# Mutating a nanobody against a BON domain-containing protein

The target, a BON domain-containing protein from a Planctomycetales bacterium: MALSTDLKNASHPGQTSSTVDDIEREVEKRLHFSQHAGLRHITYRIDGGTVVLHGRVPSYYLKQLAQVKVTCVPGVECVENRIEVAVN

The starting binder, a 122-residue nanobody: EVQLQASGGGFVQPGGSLRLSCAASGSISSIYVMGWFRQAPGKEREFVSAIRVIGSTISYYADSVKGRFTISRDNSKNTVYLQMNSLRAEDTATYYCAPFFGDGSDLDYDYWGQGTQVTVSS

In silico complex, binder last:
């Protein structure tokens, strides 16, 4: 069954940006503006409510911290943490 | 301001179980995720588990504890629990709970407090 898009549902009557734009802004803030310099170069892709994290960090602690910080962003339903740890 | 109190540690034999509690008070509506971390003397701080406490529930586990530890929340008590089963000597550490706030703008406050000691030894 083709669900014809109801454009009124698709464009939230918003004084706000789209939900994806809001998620991206908050993810960027939590990674780029972090006091942890190791998080500033993490890259990400957002697919619906899923955020996929890529990059390299110097510790397992920072890998997990990035995941938790992104999980705080409203609208995120799943985080796929593909960050590599460059110990040694 | 937010205050977290970790408790429930103790001495246990290998294979045993403990349940840790992290009770939150103060401005708790600002907390979106609560996490458990641990640190043994001379070792790096290690992520253990985290749970999102606002909105849909999302839980994470370090690979080293997955299948043995379960994180859960009791909303009526503003408390997060860590059920630790099948404990091993390598789980010996001070366990800390920490908040992560929804707005993110003043992150990295260290609310870890004193933590609670878990000792697994025969």
């Amino acid at each position: 069954m083709a669900l014809s898009t109801d454009l009124k549902n698709a464009s939230h009557p918003g004084q706000t940006s789209s939900t994806v734009d809001d998620i991206e802004r908050e993810v960027e803030k939590r990674l780029h503006f972090s006091q942890h310099a190791g998080l500033r170069h993490i890259t990400y892709r957002i697919d619906g409510g899923t955020v996929v994290l890529h990059g390299r960090v110097p510790s397992y602690y920072l890998k997990q911290l990035a995941q938790v910080k992104v999980t705080c962003v409203p609208g995120v339903e799943c985080v796929e943490n593909r960050i590599e740890v460059a110990v040694n | 301001e937010v205050q977290l109190q970790a408790s429930g540690g103790g001495f246990v034999q290998p294979g045993g179980s403990l349940r840790l509690s992290c009770a939150a008070s103060g401005s708790i509506s600002s907390i979106y995720v609560m996490g458990w971390f641990r640190q043994a003397p001379g070792k790096e701080r290690e992520f253990v588990s985290a749970i999102r406490v606002i909105g849909s529930t999302i839980s994470y586990y370090a690979d080293s504890v997955k299948g043995r530890f379960t994180i859960s929340r009791d909303n009526s008590k503003n408390t997060v629990y860590l059920q630790m089963n099948s404990l091993r000597a390598e789980d010996t550490a001070t366990y800390y709970c920490a908040p992560f706030f929804g707005d993110g703008s003043d992150l990295d406050y260290d609310y870890w407090g004193q933590g609670t000691q878990v000792t697994v030894s025969s």

The site centred on the target helix running from Tyr60 to Cys72, with the loop after it and a second patch around Arg30. The nanobody's framework residues Phe37, Arg45, Phe47 and Tyr60 lay along that helix, CDR1 touched its far end, CDR2 reached target Glu77, and CDR3 met target Leu65, Val68 and Arg30.

All structures and binding effects here come from computation alone, without measurement. Residues are numbered sequentially along each chain, not by an antibody scheme. Each mutant was compared with the parent sequence, meaning the best design up to that point.

## 1. L107S

The first mutant, L107S in CDR3, was expected to bind about as well as the parent sequence. Neither leucine nor serine kept steady contact with the target, which probably made the loss of hydrophobic bulk unimportant. The mutation was dropped.

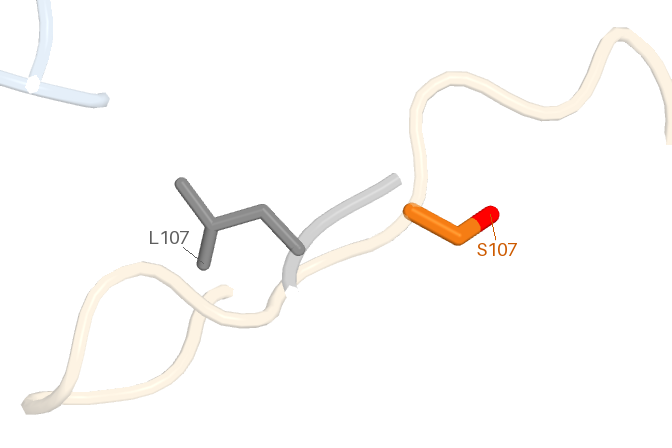
L107S, with the old binder overlaid on the new pose, the old side chain gray and the new one orange; target residues, blue elsewhere, are too distant to appear. Only one of the repeated predictions is pictured each time, with dashes for its possible hydrogen bonds; the text counts only contacts that most of the models share.

## 2. R52P, T57G, I58L and Y109E

Combining R52P, T57G and I58L in CDR2 with Y109E in CDR3 gave what was expected to be a much stronger binder, and the new parent sequence.

Arg52 had touched target Thr71, hydrogen-bonded to the Val76 backbone and formed a salt bridge with Glu77. In the shifted pose, Pro52 rested on target Cys72 instead. Leu58 covered target Thr71, Val76 and Glu77, where isoleucine had reached only Glu77. Gly57 now grazed the target loop, while position 109 stayed out of contact. Close nonpolar packing may have suited this corner better than a long charged side chain, but no mutation could be credited alone.

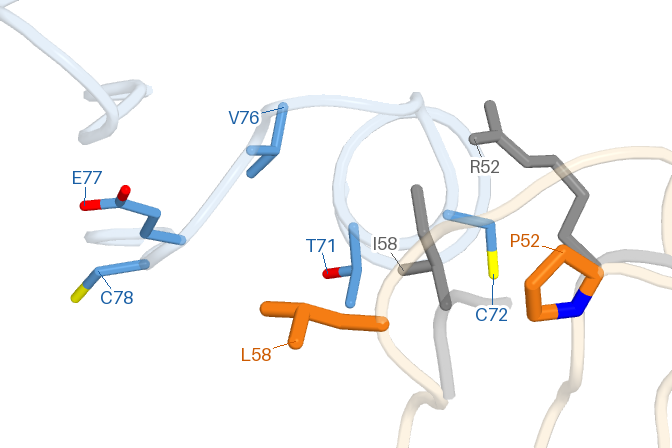
I58L and R52P beside target Thr71, Cys72, Val76, Glu77 and Cys78, with the old binder overlaid.

## 3. S56G

With S56G in CDR2, expected binding hardly moved. Serine and glycine both only brushed target Cys72 and Pro74, so the hydroxyl apparently contributed little. Ser56 stayed.

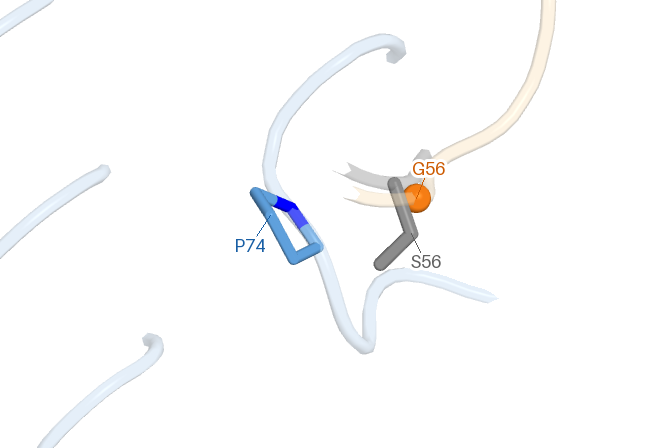
S56G near target Pro74.

## 4. G57R

The neighbouring mutation, G57R, was expected to make a much weaker binder and was rejected. Glycine had skimmed target Cys72, Val73 and Pro74. Arginine added a hydrogen bond to the target's Val76 backbone, but binder Leu58 lost its packing on that residue, and framework contacts rearranged. A large side chain here probably disturbed the fit of CDR2 by more than the new bond could repay.

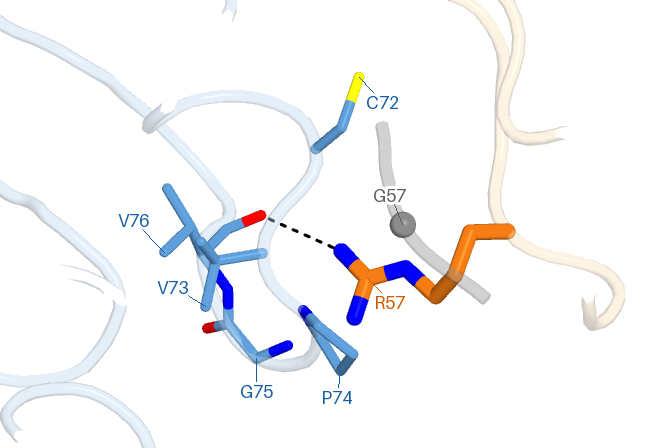
G57R beside the target stretch from Cys72 to Val76.

## 5. G102Q

G102Q in CDR3 left the expected binding essentially level, and the parent sequence stood. Glycine had made glancing contact with target Lys29, and glutamine found no steady partner, so there was little to lose or gain.

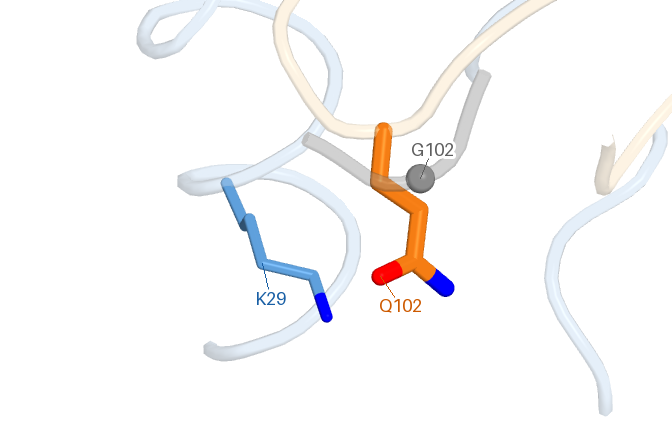
G102Q near target Lys29.

## 6. P52S, L58E and S59G

A weaker binder was expected from P52S, L58E and S59G together, and these CDR2 mutations were discarded. The pose shifted and all three positions lost touch with the target, giving up Pro52 on target Cys72 and Leu58 on target Thr71, Val76 and Glu77. Removing nonpolar surface was a plausible cause, as was placing a negative charge where leucine had met target Glu77.

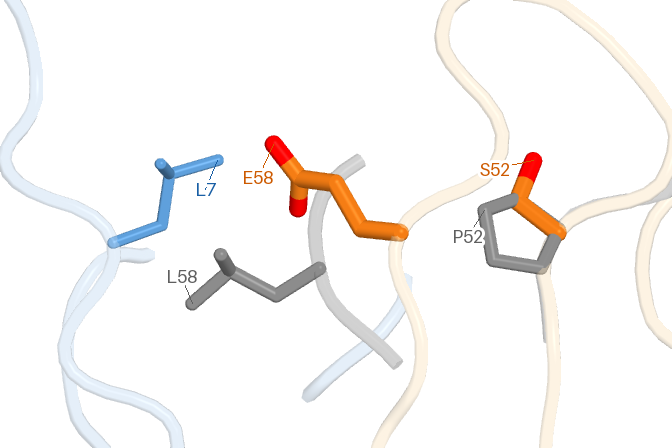
L58E and P52S with target Leu7, the old binder overlaid on the new pose.

## 7. G55S, F100I and G102Q

The mutant carrying G55S in CDR2 with F100I and G102Q in CDR3 was expected to be a stronger binder, and it became the parent sequence.

Ser55 lightly met target Cys72 and Pro74, which glycine had not. Phe100 had packed against target Leu65, Val68 and Lys69, whereas the smaller isoleucine only grazed them. The Gln102 backbone hydrogen-bonded to target Arg30, and binder Tyr32 gained contact with target Cys72 and the Lys69 backbone. Less bulk at 100 may have let the loops settle. G102Q alone had made no difference, so the gain seemed to need at least one of the other mutations.

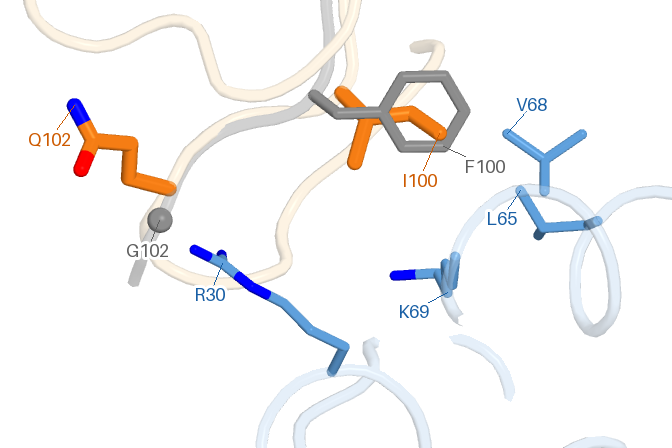
F100I and G102Q with target Arg30, Leu65, Val68 and Lys69.

## 8. S59K, I100W and G104W

S59K in CDR2, joined by I100W and G104W in CDR3, was expected to yield a weaker binder and was not kept. Lys59, like serine, scarcely reached target Thr71. Trp100 pressed on target Val68 and Lys69, and Trp104 on target Lys29, Arg30 and Phe33. However, the hydrogen bond from the Gly104 backbone to target Lys69 disappeared, along with the contacts binder Tyr32 had just gained. The large rings may have won packing at their neighbours' expense.

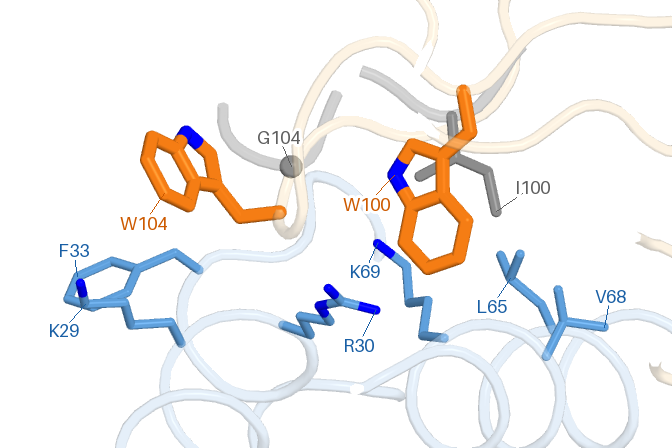
G104W and I100W among target Lys29, Arg30, Phe33, Leu65, Val68 and Lys69.

## 9. S59V

For S59V, expected binding was much the same, so serine remained. Valine stayed at the fringe of target Thr71, apparently too far out for its hydrophobic surface to help.

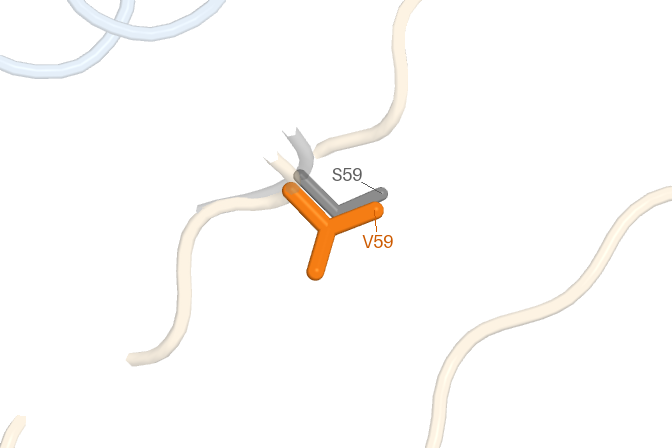
S59V, with no target residue close enough to draw.

## 10. Q102E

Q102E was expected to be neither a stronger nor a weaker binder. Glutamate kept the backbone hydrogen bond to target Arg30 and added salt bridges with Lys29 and Arg30. Exposed charge pairs often barely repay the cost of shedding water, which might explain the tie. Gln102 was retained.

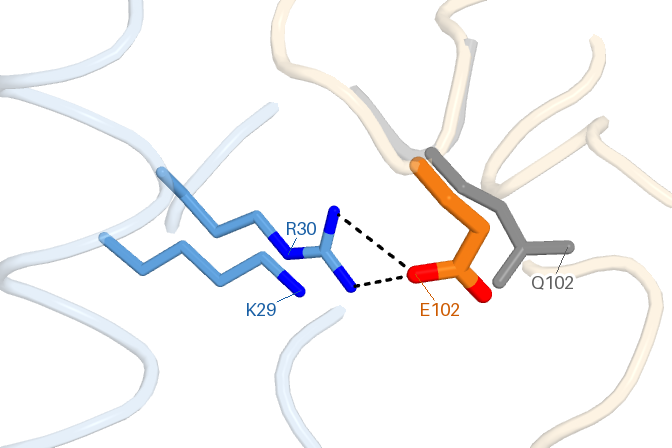
Q102E facing target Lys29 and Arg30.

## 11. S59E

No real change in binding was expected from S59E either, and it was set aside. Glutamate only brushed target Thr71, as serine and valine had. Despite small contact changes elsewhere, this position seemed indifferent to side-chain chemistry.

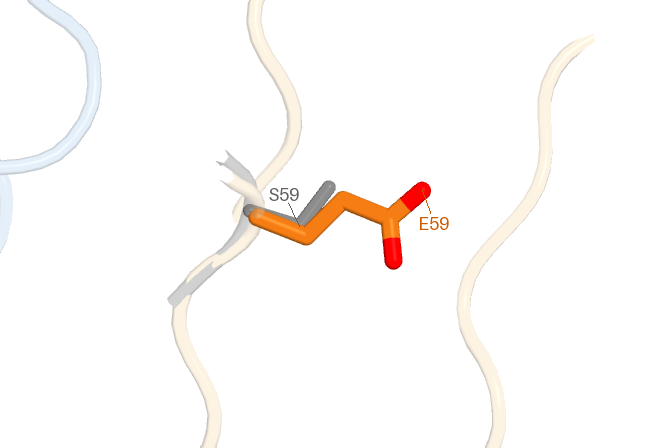
S59E, with no target residue within drawing range.

## 12. D106L

D106L in CDR3 produced what was expected to be a stronger binder, and it took over as the parent sequence. Aspartate had hydrogen-bonded to target His36, packed against Leu65 and formed a salt bridge with Lys69. Leucine merely grazed target Tyr61.

The gains appeared elsewhere: binder Glu44 engaged target Ser59 and Tyr61, and binder Asp103 packed on target Phe33. Holding a charge against target Leu65 may have been costly, or CDR3 may have settled differently. Leucine's own contacts did not explain the result.

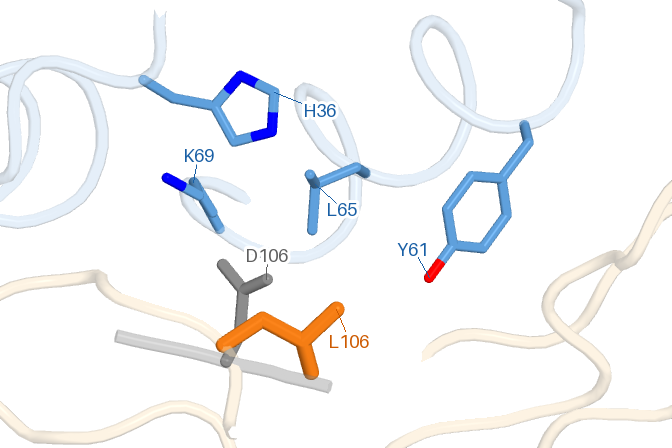
D106L with target His36, Tyr61, Leu65 and Lys69.

## 13. D103G

The D103G mutant, also in CDR3, was expected to be a weaker binder, so Asp103 stayed. Aspartate had lain against target Phe33 and made a backbone-to-backbone hydrogen bond with Ser34. Glycine barely reached either, and binder Glu44 lost its contacts too. Since even the backbone bond went, the side chain probably helped hold the loop in shape.

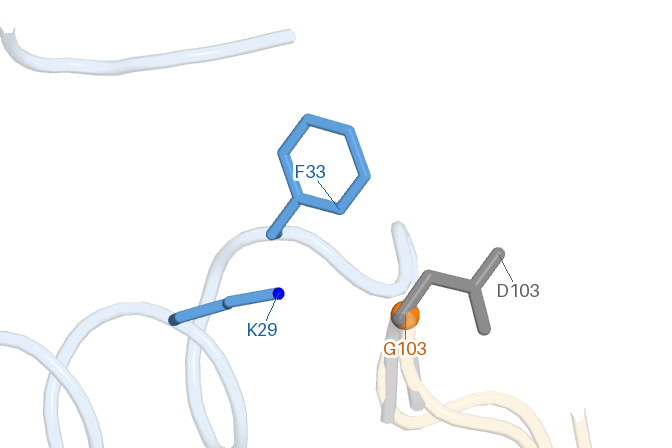
D103G near target Lys29 and Phe33.

## 14. Y32W, Q102D, G104W and S105H

Y32W in CDR1 came with Q102D, G104W and S105H in CDR3. This mutant was expected to be a weaker binder and was dropped.

Trp32 packed on target Arg30, Lys69 and Cys72 but lacked tyrosine's hydrogen bonds to the Lys69 and Val73 backbone. Asp102 traded a backbone bond for salt bridges with target Lys29 and Arg30. Trp104 and His105 touched the target only lightly, and position 104 again lost its bond to target Lys69. Binder Asp103 also came off target Phe33, suggesting a disturbed CDR3, though no single cause was isolated.

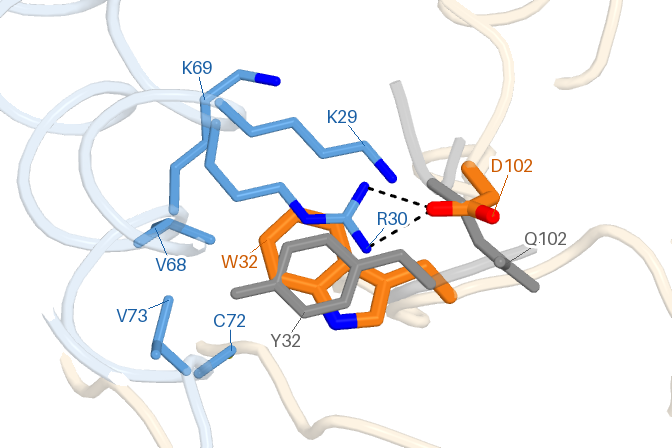
Y32W and Q102D with target Lys29, Arg30, Val68, Lys69, Cys72 and Val73.

## 15. P52R, L58I, Q102G and L106D

P52R, L58I, Q102G and L106D restored four starting residues, and a much weaker binder was expected. No reliable pose emerged, so the mutant's contacts could not be read. It had given up the Pro52 and Leu58 pair that packed around the end of the target helix, and had reversed the favourable D106L. Both plausibly contributed, and the parent sequence was kept.

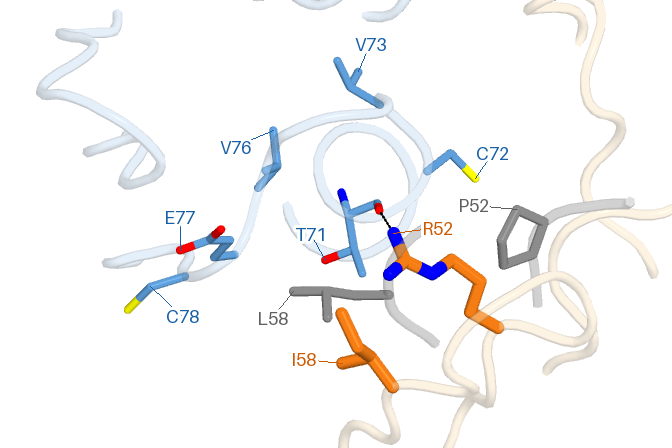
L58I and P52R with target Thr71, Cys72, Val73, Val76, Glu77 and Cys78.

## 16. Y32W

On its own, Y32W was expected to bind on a par with the parent sequence. Tryptophan kept the packing on target Arg30 and Cys72 and replaced the hydrogen bonds at Lys69 and Val73 with more packing, apparently an even trade. This pointed to the CDR3 mutations as the likelier problem in mutant 14. Tyr32 remained.

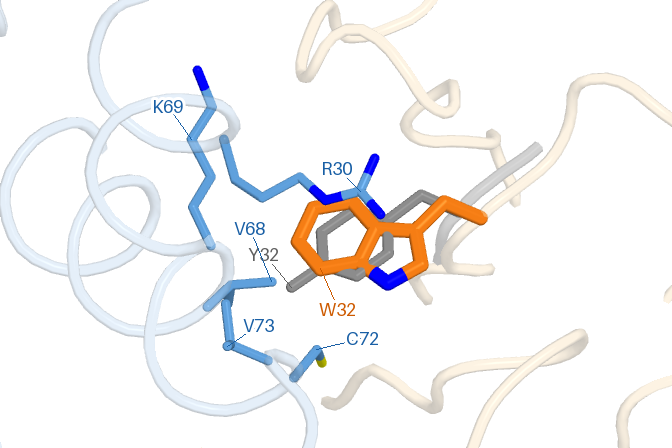
Y32W among target Arg30, Val68, Lys69, Cys72 and Val73.

## 17. Y32W, S56A and I100W

Together, Y32W, S56A and I100W were expected to give a much weaker binder and were rejected. Trp32 again packed without tyrosine's hydrogen bonds, and Ala56 just skimmed target Pro74. Trp100 bore on target Leu65 and Val68, while binder Ala50 left target Val68 and binder Glu44 lost its contacts. As Y32W and S56G had each been tolerated, crowding by Trp100, perhaps compounded by Trp32, was the likeliest explanation.

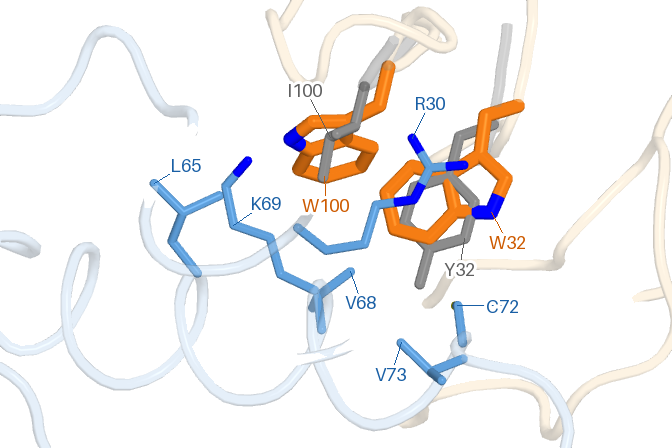
Y32W and I100W with target Arg30, Leu65, Val68, Lys69, Cys72 and Val73.

## The final design and what the target favours

Mutant 12 was the best overall, carrying R52P, G55S, T57G, I58L, F100I, G102Q, D106L and Y109E. Its interface was confidently modelled, and it was expected to be a much stronger binder than the starting nanobody.

Its sequence: EVQLQASGGGFVQPGGSLRLSCAASGSISSIYVMGWFRQAPGKEREFVSAIPVISSGLSYYADSVKGRFTISRDNSKNTVYLQMNSLRAEDTATYYCAPIFQDGSLLDEDYWGQGTQVTVSS

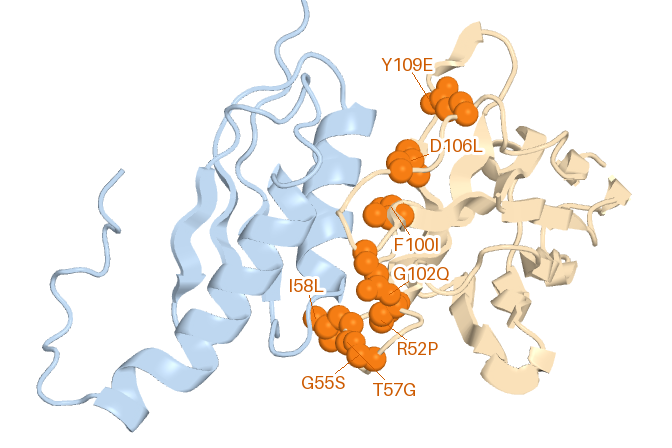
The final complex, with the target pale blue, the binder pale orange and the side chains that differ from the start as orange spheres.

The predictions favoured a binder that covered the target helix from Tyr61 to Val68 with framework Phe37, Arg45, Phe47 and Tyr60, though these were never varied. At the helix end, they favoured compact nonpolar residues, Pro52 on target Cys72 and Leu58 across target Thr71, Val76 and Glu77, with glycine at 57. Either tyrosine or tryptophan at 32 could span target Arg30 and Cys72.

In CDR3, the preferred design had a moderate hydrophobic side chain at 100, Asp103 against target Phe33 and Ser34, Gly104 offering its backbone to target Lys69, and leucine rather than aspartate at 106. Binder positions 56, 59, 102 and 107 tolerated the single mutations tried.

The predictions argued against arginine at 57 and glycine at 103 and, on evidence from combined mutations only, against polar replacements at 52 and 58 and tryptophan at 100 or 104. Added salt bridges brought no expected gain in themselves, and the target appeared to favour loops that fitted closely without crowding.